Side-chain swaps in a minibinder against ImmA

The target is the metallopeptidase ImmA from Bacillota.

Target sequence: MDIKKDVEHLIGSHNTNNPFIIANNLNIILIYSDMKNTLGFFNKYKRSKFIHLNNKIPDNLKNFVCAHELGHAIRHADMNTPFLKSHTLFSTDKIEREANTFAVELLMPDSLVKKSECSIYLLAMALGIPGKLADLKK

Starting binder sequence: SSEELEKILEENLGDLSPKNQKDVRRLIKFLLENPQYIPNFIQYLEDFFEKGEEGTPEERAVLEAVLKIAKKIVELMNQ

Every structure and every effect on binding here is a computed estimate, presumably a reasonable one, and none has been measured.

The first candidate makes the swaps E10K, R26K and E59Q in the starting binder, our initial reference. Only R26, on helix 2, has a steady contact, lying against target E117 and C118 and hydrogen bonding to the E117 backbone. Once these swaps are introduced, the predicted interaction persists essentially unaltered. K26 keeps the packing without the hydrogen bond, which suggests that the bond is worth little. The swaps are not kept.

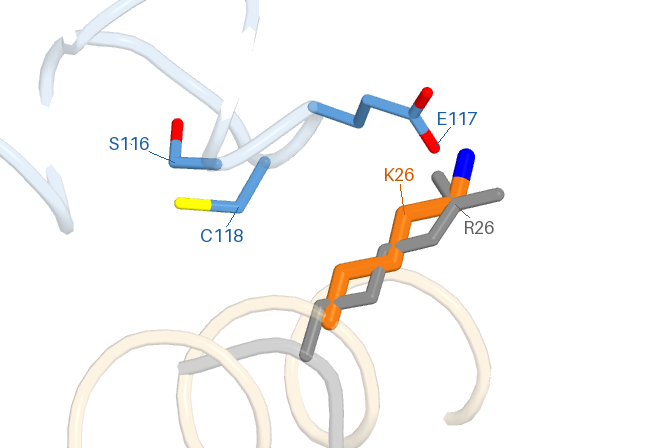
R26K beside target S116, E117 and C118, with the old side chain gray, the new one orange and the target's residues blue. These views use one predicted model apiece and draw its polar contacts as dashes; some don't hold up in repeat predictions, and the text doesn't count them.

Next come R26N and F30I, pairing the same arginine with its helix 2 neighbor F30, whose ring rests on target L112, S116 and L123. Think of this pair as a severe downgrade to predicted binding. The binder can no longer be placed reliably, so there are no new contacts to read. A shorter, branched isoleucine may fail to cover the leucines as the ring does, but this candidate cannot separate the two swaps.

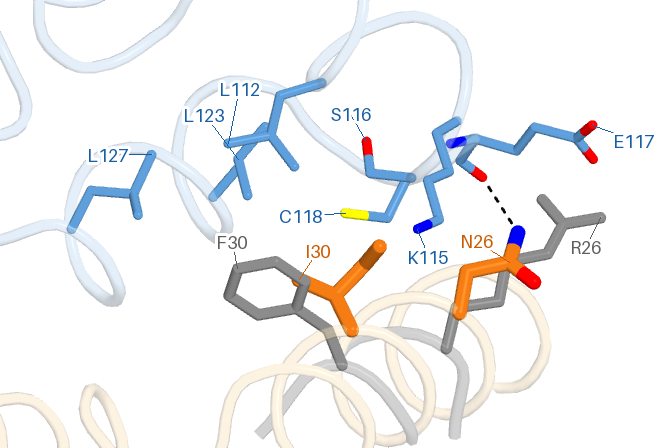
F30I and R26N with target L112, S116, E117, C118 and L123.

N40S shortens a helix 3 side chain that touches target N60. Provided N40S is present, the binder's grip is expected to hold about steady. Serine still reaches N60, so a smaller polar group seems sufficient. The reference retains asparagine.

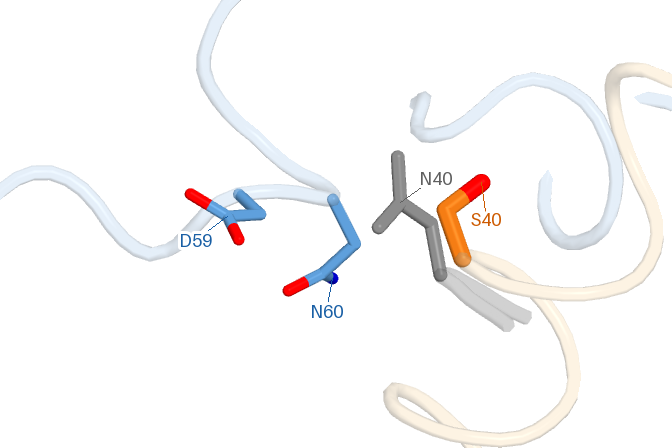
N40S near target D59 and N60.

R26A, L27I and L63Q arrive together. Besides removing the arginine at target E117 and C118, they alter L27, which meets target C118 and L122, and L63 on helix 4, which meets target M125. The model suggests that they leave affinity about where it was. A26 touches only C118, while I27 and Q63 keep their predecessors' partners. The arginine looks dispensable, casting suspicion on F30I in the earlier pair. The reference is unchanged.

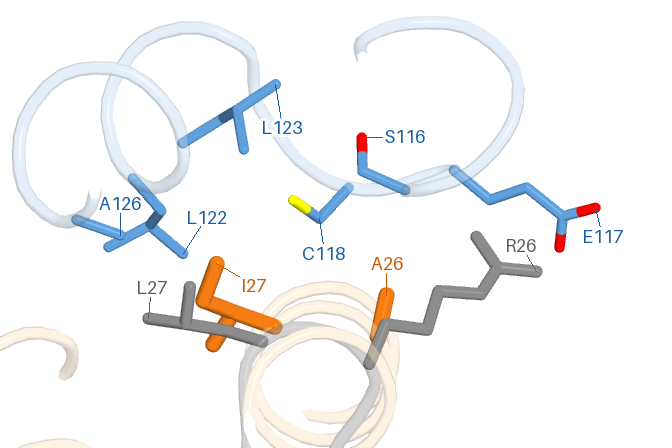
L27I and R26A with target E117, C118, L122 and their neighbors.

The next candidate combines G55A, in the loop before helix 4, with E59Q and A61K in that helix. None of the old residues contacts the target steadily. Once the three are introduced, the modelled interaction strengthens, and this becomes the reference. Q59 now lies against target Y121, and the binder's unchanged F48 meets target M125, while A55 and K61 have no lasting partner. E59Q made no such contact in the first candidate, so its surroundings probably matter. Replacing a flexible glycine might settle the loop, but no single swap can take the credit.

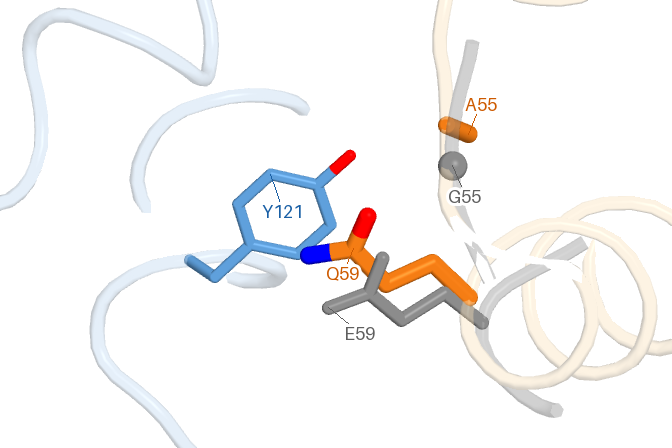
E59Q and G55A with target Y121.

K29R on helix 2 and D47Q on helix 3 also replace residues without a steady partner. Think of them as an upgrade to predicted binding, and both are carried forward. R29 makes no consistent contact in this candidate, and Q47 only grazes target P58 and N60. Removing a negative charge near target D59 could help, though the contacts themselves hardly explain the gain.

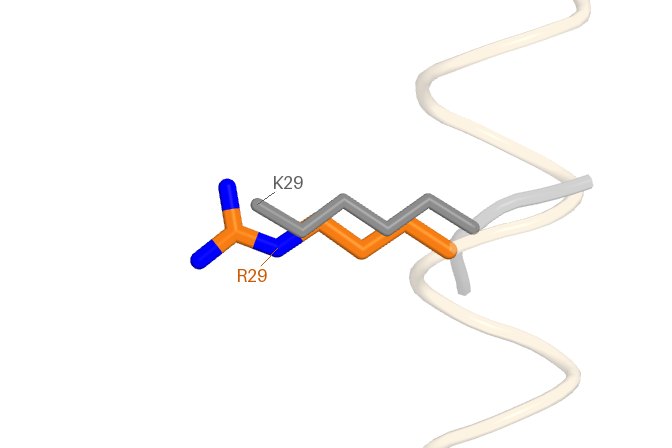
K29R, with no target residue near enough to draw.

A70L enlarges a helix 4 residue that sits away from the target. With leucine present, the binder's hold is predicted to tighten, and the swap joins the reference. L70 does not reach the target either, but binder E54, in the loop, gains a salt bridge to target K132. The effect is presumably indirect, perhaps through fuller packing between the binder's own helices.

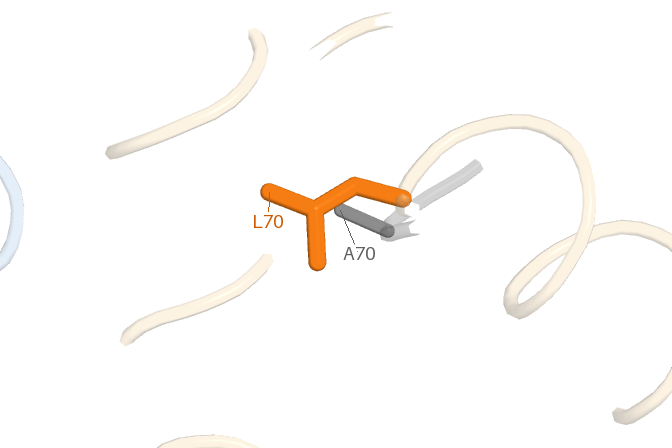
A70L, with no target residue within drawing distance.

R26K now returns alone, with the arginine still lying on target E117 and C118 and bonded to the E117 backbone. The model suggests that affinity stays much where it was. Lysine again keeps the packing and gives up the hydrogen bond, a cleaner sign that this bond contributes little. R26 stays.

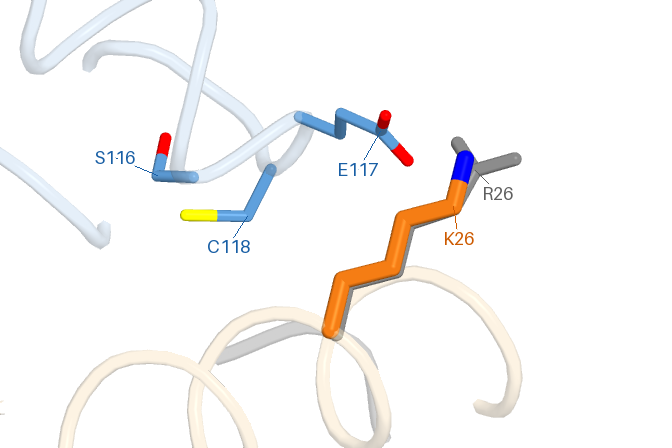
R26K alongside target S116, E117 and C118.

N20D puts a charge on helix 2 where the asparagine has no regular contact with the target. Once it is introduced, the computed interaction carries on much as before. Aspartate finds no partner either, as one might expect outside the interface, and it is not adopted.

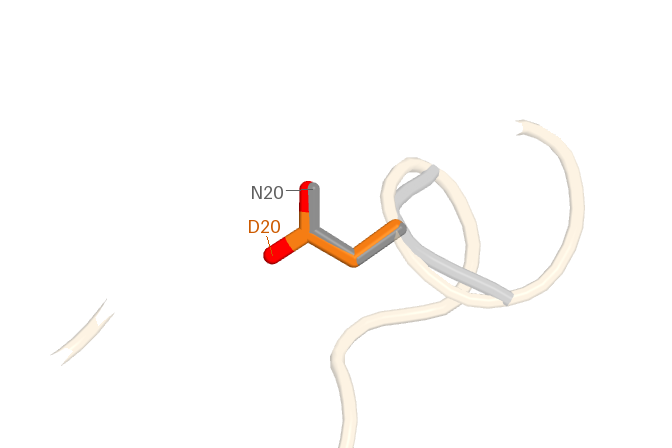
N20D, with no target residue close enough to show.

F30A removes the ring that covers target L112, S116 and L123. Think of it as a major downgrade to predicted binding. No dependable arrangement of the complex emerges, and F30 is retained. Here the position is tested in isolation, and the result, together with the pair containing F30I, suggests that this largely hydrophobic patch needs a broad side chain.

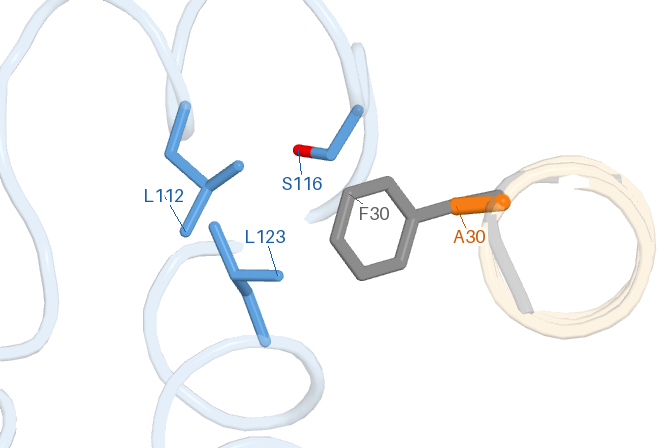
F30A laid onto the reference's pose, with target L112, S116 and L123.

L31P changes the adjacent helix 2 residue, which only brushes target A126. With proline there, the binder's hold is expected to loosen drastically, and the swap is dropped. The model again cannot settle on a placement. So faint a contact is unlikely to account for this. More probably proline, lacking a backbone amide hydrogen, distorts the helix that presents L27 and F30.

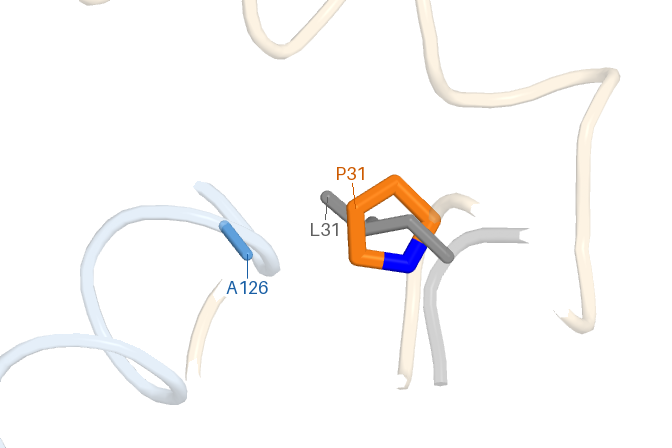
L31P superimposed on the reference's pose, beside target A126.

Y37G strips helix 3 of a ring that leans on target L127. The model suggests that this leaves affinity roughly unchanged. Glycine loses the contact, while a salt bridge appears between binder E33 and target K115. Either the tyrosine adds little or the new bridge compensates. The reference keeps Y37.

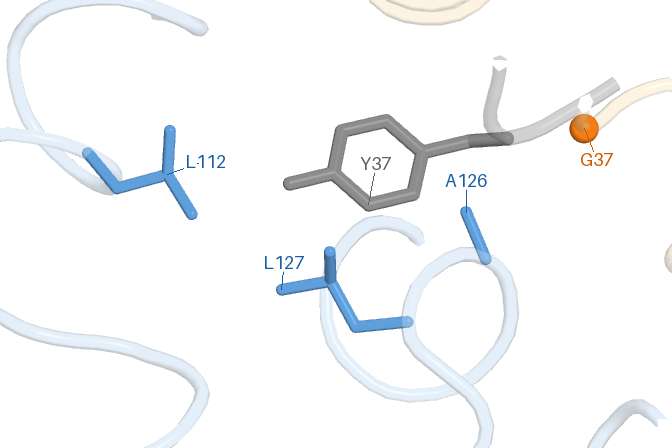
Y37G with target L112, A126 and L127.

F41I, Q43N and Y44Q all fall on helix 3. In the reference, F41 sits on target M125 and A126, Q43 hydrogen bonds to the backbone of target N60, and Y44 lies against target N60 and M125 while bonding to the G131 backbone. Once these swaps are introduced, the predicted interaction weakens sharply, and they are discarded. I41 keeps both partners, N43 touches N60, and Q44 bonds to N60 and touches M125, but both backbone bonds are gone. Binder D23, F48 and E54 also part from target L122, M125 and K132, respectively. Losing two rings may change how the whole binder seats, although the individual effects are unresolved.

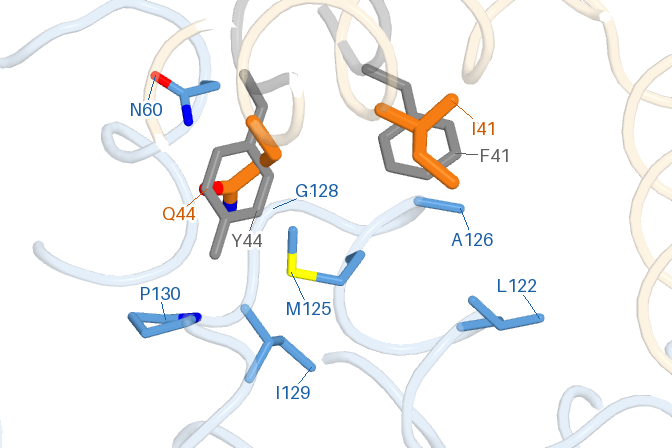
Y44Q and F41I with target N60, M125, A126 and nearby residues.

S1G and S2A alter the binder's N-terminus, which has no steady contact, and L27F enlarges the leucine on target C118 and L122. Think of this set as a downgrade to modelled binding, so it is left behind. F27 keeps both contacts and adds target A126, yet binder D23 leaves target L122 and R26 loses its backbone bond. Since isoleucine was tolerated here, the ring may be too bulky and nudge helix 2 aside, though the terminal swaps cannot be excluded.

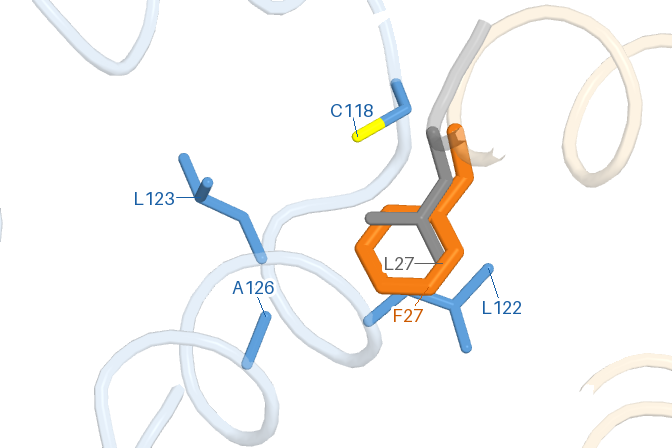
L27F among target C118, L122, L123 and A126.

Q43R, F48R and Q59I replace the binder residues that meet the target's N60 backbone, M125 and Y121, respectively. Provided all three are present, the binder's hold is predicted to loosen. R43 forms a salt bridge with target D59, but R48 scarcely reaches M125, I59 loses Y121, and binder D23 lets go of target S119 and L122. The new charge pair apparently cannot repay the lost packing and hydrogen bonds, and the reference stands.

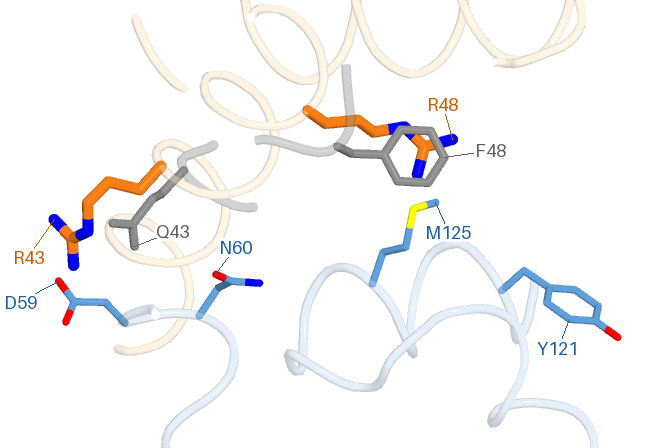
Q43R and F48R with target D59, N60, Y121 and M125.

F41I appears again, now with Q43Y and L63Y. The old F41 covers target M125 and A126, Q43 bonds to target N60, and L63 spans target Y121 and M125. The model suggests that this combination leaves affinity far lower than before, and it is not kept. I41 and Y63 touch only M125, and Y43 meets N60 without the hydrogen bond. Binder Y44 slips off target N60, and F48 and E54 again lose their partners. Both candidates containing F41I fare badly, which points toward the phenylalanine, but both also replace Q43.

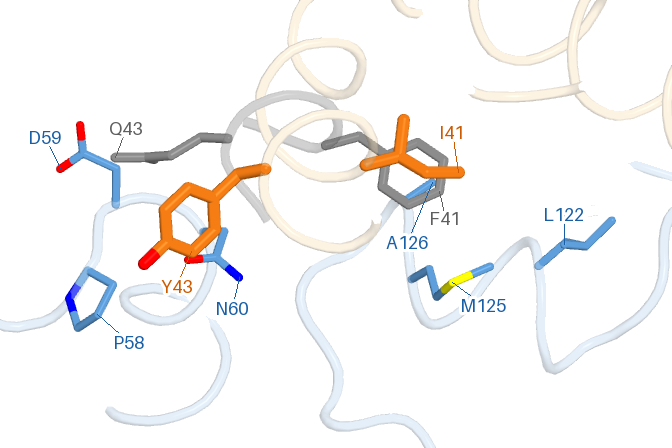
F41I and Q43Y with target P58, D59, N60, L122, M125 and A126.

N40T and Q47E change two polar helix 3 residues, with N40 lying against target D59 and N60 and Q47 skimming target P58 and N60. Once they are introduced, the predicted interaction remains about the same, and the reference stays. T40 keeps only N60, and E47 has no steady partner. Restoring a negative charge at position 47 has no evident cost here, which weakens the charge explanation for the earlier gain from K29R and D47Q.

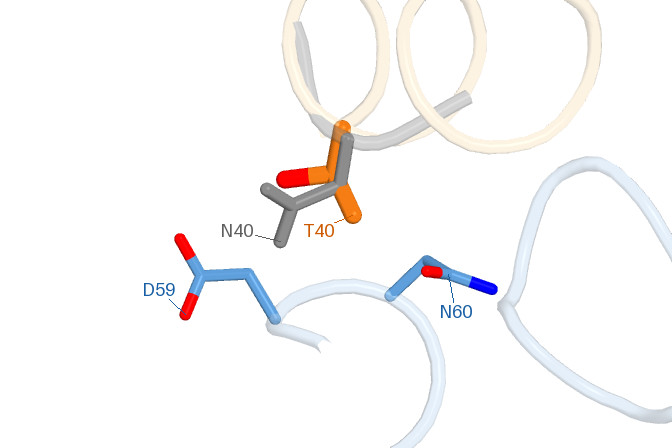
N40T next to target D59 and N60.

The best design overall is the reference established by A70L, which carries K29R, D47Q, G55A, E59Q, A61K and A70L. It is predicted to bind far better than the start, with a confidently modelled interface.

Final binder sequence: SSEELEKILEENLGDLSPKNQKDVRRLIRFLLENPQYIPNFIQYLEQFFEKGEEATPEQRKVLEAVLKILKKIVELMNQ

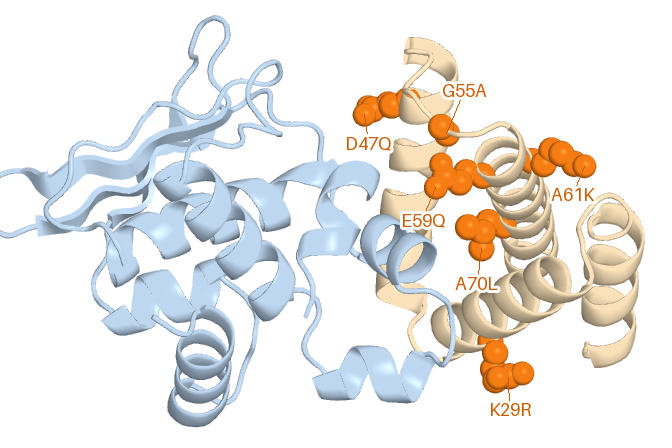
The whole final complex, with the target pale blue, the binder pale orange and the side chains that differ from the start as orange spheres.

The predictions favor a binder that covers the target's hydrophobic surface at L112 and from Y121 to L127. On binder helix 2, the clearest requirement is a broad ring at F30, with a moderate aliphatic side chain, leucine or isoleucine, at position 27. On helix 3 they favor the aromatic F41, Y44 and F48 around target M125, although that evidence comes from combined swaps. Helix 4 completes the cover with Q59, V62 and L63, and leucine at position 70 helps without touching the target.

Polar contacts border this core in the final model. Binder D23 hydrogen bonds to target S119, Q43 and Y44 bond to the target backbone, and R29 and E54 form salt bridges with target E117 and K132, respectively. Binder positions 20, 26, 37 and 40 appear more forgiving. The predictions argue against shrinking the central aromatics or putting proline in helix 2 and, less certainly, against crowding position 27 or trading hydrophobic packing for an extra salt bridge.